User: The target is a RusA family crossover junction endodeoxyribonuclease from unclassified Endozoicomonas.

Target sequence (residues unprefixed): MIEFVLHKRPVSLQVKRRENLQAWKDFIYGRARQCWRAPPLTEDNNIHLTVVYFCNESPVDMDNIIKPIQDALSSLVFADDLQITDVESHRRYLSDGIDVTNLPSMLAEAAATGEESVYIRVELASALEEYL

Starting antibody Fv (heavy chain H: and light chain L:, each numbered sequentially): VH: EVQLQQSGPELVQPGASVKISCKTSGYTFTSKNTHWVKQSHGKSLEWIGGIWTDSGDTSYKQSFKDKATLTVDKSSSTAYMELNSLTSEDSAVYYCATSFFEYWGQGTLVTVSA VL: DILLTQSPAILSVSPGERVSFSCRASQSVENFLHWFQQRINGSPRLLIEYASRSASGIPSRFSGSGSGTDFTLTINSVESEDIADYYCQQTYGGVKTFGSGTKLEIK

This is the structural model for those sequences.
């Protein structure tokens, strides 16, 4: 469906300076624009959102990363956040080493940089039983 | 066809304020951001700031934080920029642009006279 | 703020010649580098987005290349209507910035 990588430290939903959150949303929005030129997915589509955060020390909590990403993709990739029926999130420390053998190529390349990054994938959700 | 229509030219006194409008119309209008750009005569383009249509949240270049105020009226698809405490250094053409700078308004000339 | 340095300030060429415009960023902007044309008394017009992707309706003689810090806009065969100022812009940072521009003159 769509996948991309952001080579920046993500900004928390809880950040004091709201301008930093808006700049971060702008950056997500611009990267997604490069990958998605079609109309937003219509409201009859259920969405699975995958987020992988490769972090250094003192990382942002995952629950504070997800909402800004959803906001930035809304009205571009999908019409409404209510379409997101599935959220999958992973955080890994770069210092622990990342086994890239069976990762998607884009995610493996992000890990290989050795710098903080956020991988995002948006796809149609599968039947619930396929995830359990 | 997407079109951004700006309000007409302004001739104003120093110390006054001016409010410029930018109305968006046309196909597939899904503008989450409206950007504002200043161009002084014979000079390059300078980004002023942007505003997210849904939330009204703004981001400004530091030099414009106390100069410009961006707002939107979502029901009329119109963005606004107010410039306060005008000086001759504020004389310029001001543009609005869409989220990815793919469509621009025609520009609004602001002239601040002594 | 990310500084964009354009060179040269003025290009003067004959119709049909190939011309290139240079833009250098003070830090990596990845591919968040865009090119605009501005004719006299006109609004800026997006030519190339994300370093190399042509905007809608842009003639094929315009192309862009580069990534990171060094970027090039090329016109393969200059036409008289290409007389304009050309600007690069980055959107990588929270603050968007433009280069100082390159003026294209046709002999």
């Amino acid at each position: 469906m769509i996948e991309f990588v952001l080579h920046k430290r993500p900004v928390s939903l809880q950040v004091k300076r709201r301008e930093n959150l808006q700049a971060w949303k702008d950056f997500i929005y611009g990267r997604a624009r490069q990958c998605w030129r079609a109309p937003p997915l219509t409201e009859d589509n259920n969405i699975h959102l995958t987020v992988v955060y490769f972090c250094n020390e003192s990382p942002v909590d995952m629950d504070n990363i997800i909402k800004p990403i959803q906001d930035a993709l809304s009205s571009l990739v999908f019409a409404d956040d209510l379409q997101i029926t599935d959220v999958e999130s992973h955080r890994r420390y770069l210092s622990d080493g990342i086994d890239v053998t069976n990762l998607p190529s884009m995610l493996a390349e992000a890990a290989a940089t050795g710098e903080e990054s956020v991988y995002i994938r948006v796809e149609l959700a599968s039947a619930l039983e396929e995830y359990l | 066809e997407v079109q951004l229509q700006q309000s007409g030219p302004e001739l104003v006194q120093p110390g006054a304020s001016v409010k410029i409008s930018c109305k968006t119309s046309g196909y597939t209008f899904t503008s989450k951001n409206t950007h504002w750009v200043k161009q002084s005569h014979g000079k390059s383009l300078e980004w002023i700031g942007g505003i997210w249509t849904d939330s009204g949240d703004t981001s400004y270049k530091q030099s414009f934080k106390d100069k410009a105020t961006l707002t939107v009226d979502k029901s009329s698809s119109t963005a606004y920029m107010e410039l306060n405490s005008l000086t001759s250094e504020d004389s310029a053409v001001y543009y609005c642009a869409t989220s990815f700078f793919e469509y621009w308004g025609q520009g609004t000339l602001v002239t601040v006279s002594a | 703020d990310i500084l964009l340095t354009q060179s040269p300030a003025i290009l003067s060429v004959s119709p049909g010649e190939r011309v290139s415009f240079s833009c250098r960023a003070s830090q990596s902007v990845e591919n968040f580098l865009h090119w605009f044309q501005q004719r006299i008394n006109g609004s800026p017009r997006l030519l190339i987005e994300y370093a190399s992707r042509s905007a809608s309706g842009i003639p094929s003689r315009f192309s862009g290349s580069g990534s990171g810090t060094d970027f090039t806009l090329t016109i393969n065969s200059v036409e008289s209507e290409d007389i304009a100022d050309y600007y690069c812009q980055q959107t990588y940072g929270g603050v968007k910035t433009f280069g100082s521009g390159t003026k294209l003159e046709i002999k």

Expert: All structures and binding effects here are computed predictions, not experimental measurements.

User: Does H:T30I with L:Y50F help or harm binding?

Expert: Neither, really, in the prediction, so the baseline stays. H:30 has no lasting target contact either way. Without its hydroxyl, L:F50 loses the hydrogen bond to the G30 backbone, but it still lies against G30 and Q34 and now reaches R33. The ring may matter more than that bond.

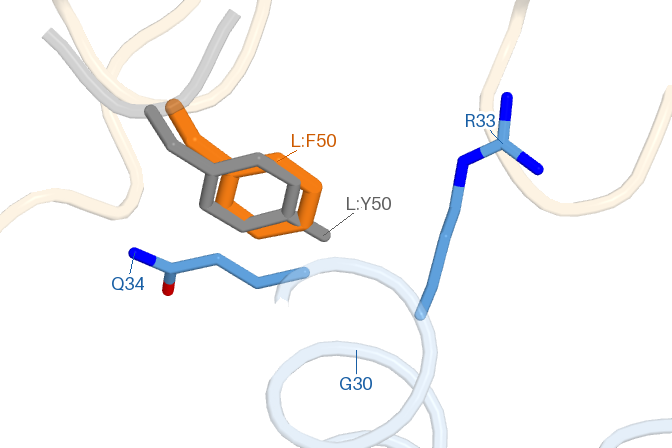
L:Y50F beside G30, R33 and Q34, with the old side chain gray, the new one orange and target residues blue. In every panel, a dashed line is a polar contact in that particular model; the text counts only contacts that most of the models share.

User: Do H:K32P and L:F32Y bring stronger binding than the baseline?

Expert: No, predicted binding weakens. L:Y32 keeps the CDR-L1 ring against F27, G30 and R31, adding hydrogen bonds to R31 and the F27 backbone. H:K32 only grazes Y29 and S75, and proline makes no lasting contact. Proline might distort CDR-H1, but the pairing leaves the cause open.

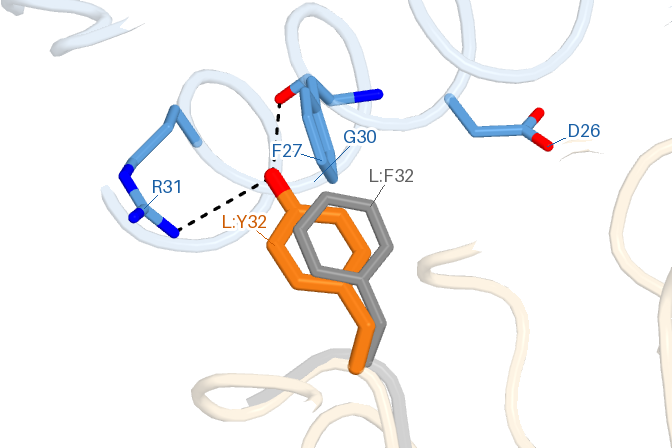
L:F32Y near D26, F27, G30 and R31, with the old binder superimposed on the new pose.

User: Does the L:G94I candidate bind less well than the baseline?

Expert: Yes, it is predicted to bind less well. Isoleucine rests against A23, which glycine hardly reaches, so the contacts don't explain the loss. CDR-L3 may need glycine's backbone freedom.

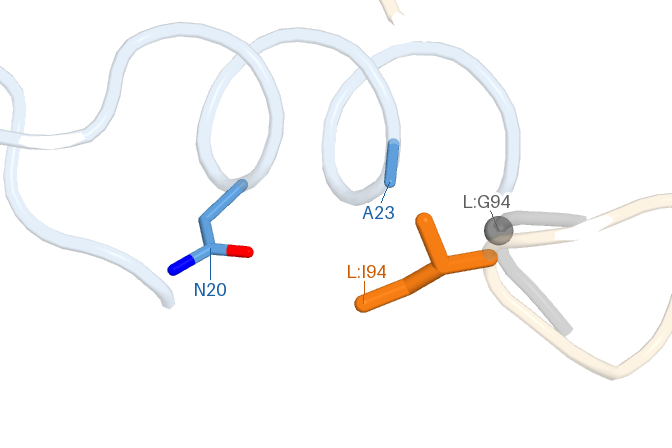
L:G94I near N20 and A23.

User: Is H:T58Q with L:N31D better, worse or a tie?

Expert: Better, as modelled, and both edits enter the baseline. L:D31 keeps the hydrogen bond to Q34 and adds a salt bridge to R31, which neutral asparagine cannot form. In CDR-H2, H:T58 only brushes E19 and Q22, and H:Q58 has no stable contact. The salt bridge is the likelier cause, though neither edit is tested alone.

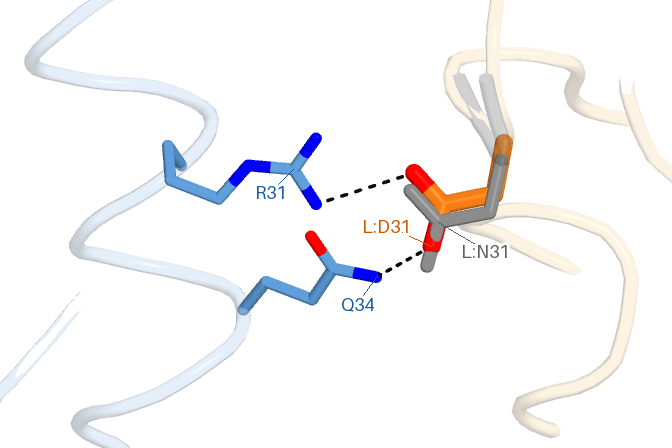
L:N31D beside R31 and Q34.

User: Does L:D31H with L:Y92Q help or harm?

Expert: It harms predicted binding severely. The edits remove the acid facing R31 and Q34, along with the CDR-L3 ring lying on K8 and F27. No reliable pose emerges, so the new contacts are unknown.

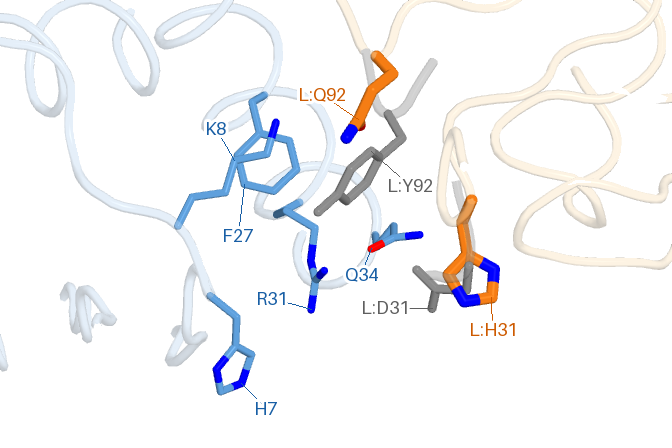
L:D31H and L:Y92Q with H7, K8, F27, R31 and Q34.

User: Do L:E30S and L:Y92L strengthen binding?

Expert: No, computed binding is far weaker. The baseline's L:E30 forms a salt bridge with R31, which serine reduces to a hydrogen bond. L:L92 still touches F27 but loses both the packing and the backbone hydrogen bond with K8. H:K32 also loses the contacts it makes in this baseline, with Y29 and the D71 and S74 backbones. Either edit could be responsible.

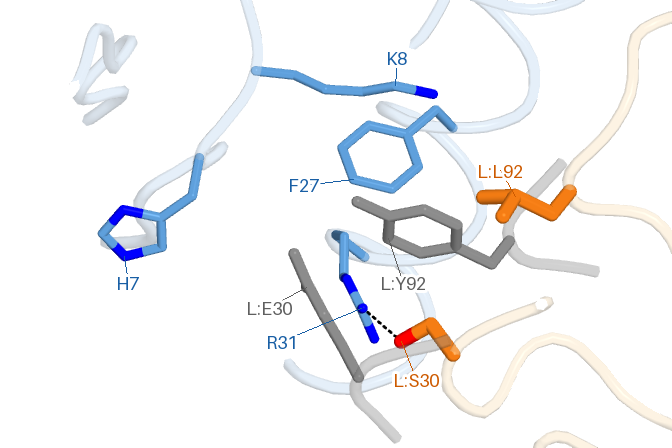
L:Y92L and L:E30S with H7, K8, F27 and R31.

User: Does L:E30G alone bind less well than the baseline?

Expert: Yes, far less well in the prediction. The salt bridge to R31 disappears, and new contacts from H:F29 to P39 and P40 don't compensate. As with serine, the charge is gone, suggesting that R31 favors an acid here, although glycine may also loosen the loop.

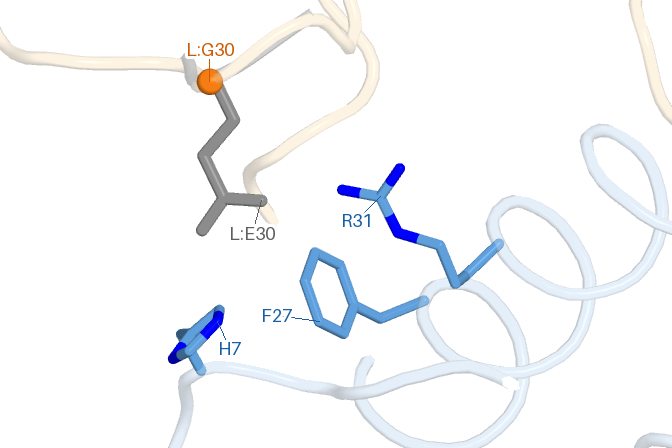
L:E30G near H7, F27 and R31.

User: Better, worse or tie for H:S99G with L:D31N?

Expert: Worse, as predicted. Glycine removes a CDR-H3 contact with Y29, while L:N31 keeps the bond to Q34 but gives up the R31 salt bridge. This fits a preference for aspartate at L:31, without separating the two losses.

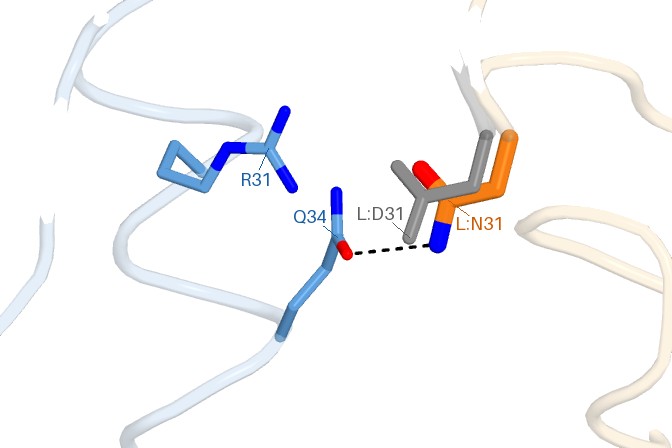
L:D31N beside R31 and Q34.

User: Does H:F100V with L:D31E help or harm?

Expert: It harms modelled binding greatly. H:F100 spans Y29 and R33 from CDR-H3, whereas valine reaches only Y29. The longer L:E31 keeps the R31 salt bridge but loses Q34. Each side chain gives up a partner, and both losses may contribute.

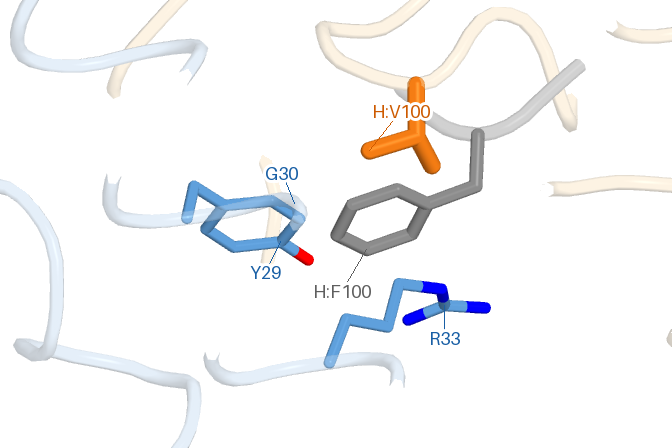
H:F100V beside Y29, G30 and R33.

User: Do H:W52K and L:Y50N give stronger binding?

Expert: No, predicted binding falls sharply. In CDR-H2, H:W52 lies across Q22, K25 and D26 and hydrogen-bonds to D26, while lysine merely skims D71. In CDR-L2, L:N50 keeps Q34 but loses G30. Removing two broad rings probably costs much of the fit against this helix, and H:K32 loses its contacts too.

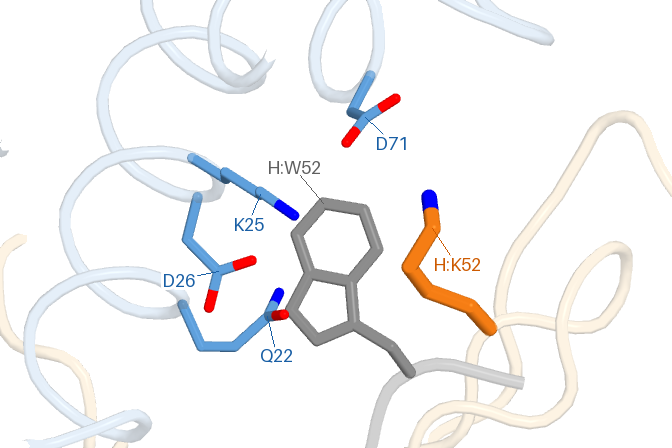
H:W52K with Q22, K25, D26 and D71.

User: Does the H:F100L candidate bind less well?

Expert: Yes, much less well, as computed. Like valine, leucine touches Y29 but misses R33. With only one edit, this suggests that hydrophobicity is not enough, and that a flat ring is better suited to lying along the arginine.

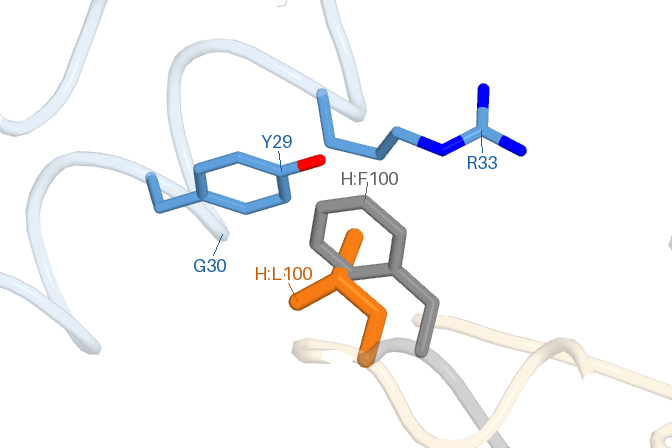
H:F100L beside Y29, G30 and R33.

User: How would you tag H:K32D: better, worse or tie?

Expert: Worse, by prediction. Lysine lies against Y29 and donates hydrogen bonds to the D71 and S74 backbones. Aspartate is shorter, cannot donate those bonds and makes no lasting contact. The bonds from H:N33 to D26 and from L:Y50 to G30 also go, so the lysine may help seat the wider interface.

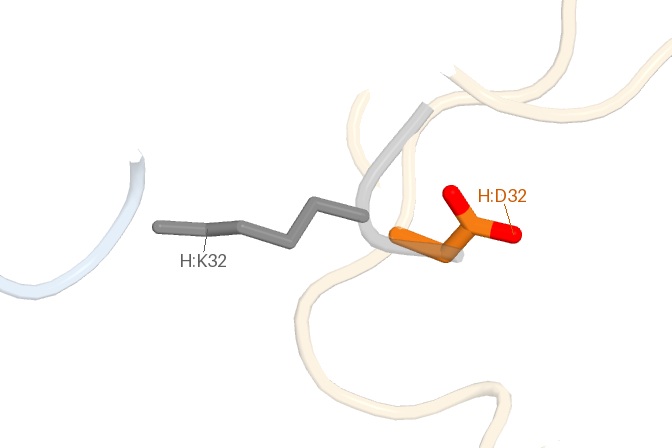
H:K32D, with the old binder superimposed on the new pose and no target residue close enough to draw.

User: Does H:F100Q with L:Y50S help or harm?

Expert: It harms predicted binding, though less than H:F100L does. Glutamine contacts Y29, G30 and R33, and H:E102 gains a salt bridge to R33. L:S50 hydrogen-bonds to Q34 but leaves G30. Reaching R33 may soften the loss, but two rings go together, so their shares are unclear.

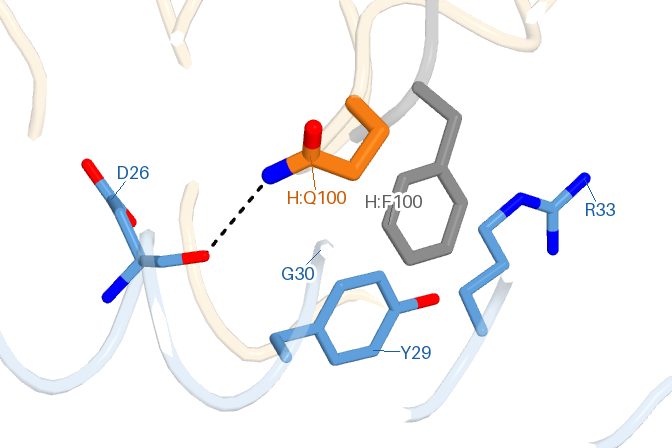
H:F100Q with D26, Y29, G30 and R33.

User: Does H:F100Y bring stronger binding than the baseline?

Expert: Yes, stronger binding is predicted, and the edit is kept. Tyrosine retains Y29 and R33 and adds G30. R33 also gains a salt bridge from H:E102 and a hydrogen bond from L:Y50, although L:K96 loses its salt bridge to D26. Keeping the ring while adding a hydroxyl plausibly helps organize polar partners around R33.

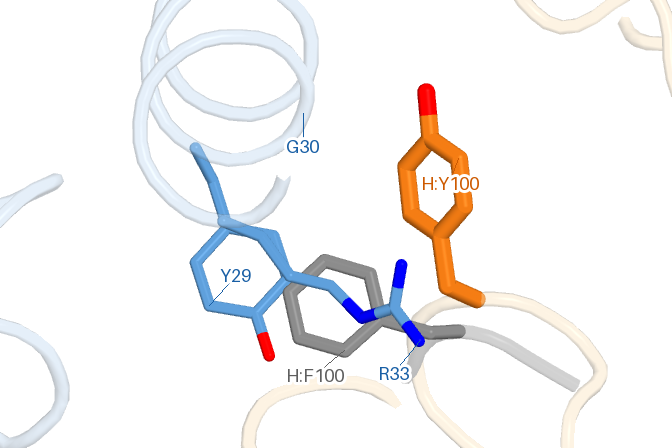
H:F100Y beside Y29, G30 and R33.

User: Which design is best overall, and what does this target want?

Expert: The best carries H:T58Q, H:F100Y and L:N31D. It is predicted to bind better than the starting design, with a confidently modelled interface.

Final sequence: VH: EVQLQQSGPELVQPGASVKISCKTSGYTFTSKNTHWVKQSHGKSLEWIGGIWTDSGDQSYKQSFKDKATLTVDKSSSTAYMELNSLTSEDSAVYYCATSYFEYWGQGTLVTVSA VL: DILLTQSPAILSVSPGERVSFSCRASQSVEDFLHWFQQRINGSPRLLIEYASRSASGIPSRFSGSGSGTDFTLTINSVESEDIADYYCQQTYGGVKTFGSGTKLEIK

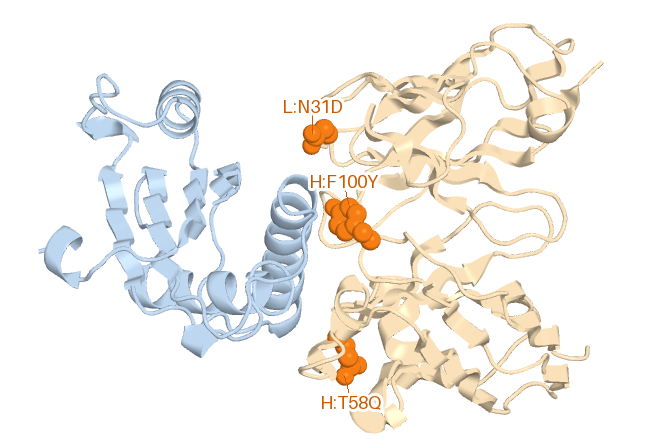
The whole final complex, with the target pale blue, the binder pale orange and side chains that differ from the start as orange spheres.

The predictions favor aromatic rings along the target helix from Q22 to Q34, with acids facing its arginines. Single edits give the clearest support: tyrosine at H:100 across Y29, G30 and R33, glutamate at L:30 for R31, lysine at H:32 for the D71 and S74 backbones, and glycine at L:94.

Paired edits suggest, less firmly, aspartate at L:31 to reach both R31 and Q34, and rings at H:52 by D26, L:50 over G30 and L:92 by K8 and F27. L:F32 also covers F27 through R31, while H:E102 and L:E49 pair with R33.

The predictions disfavor stripping the acids around R31, putting leucine or valine at H:100, reversing the charge at H:32, and adding bulk at L:94 just to gain a contact.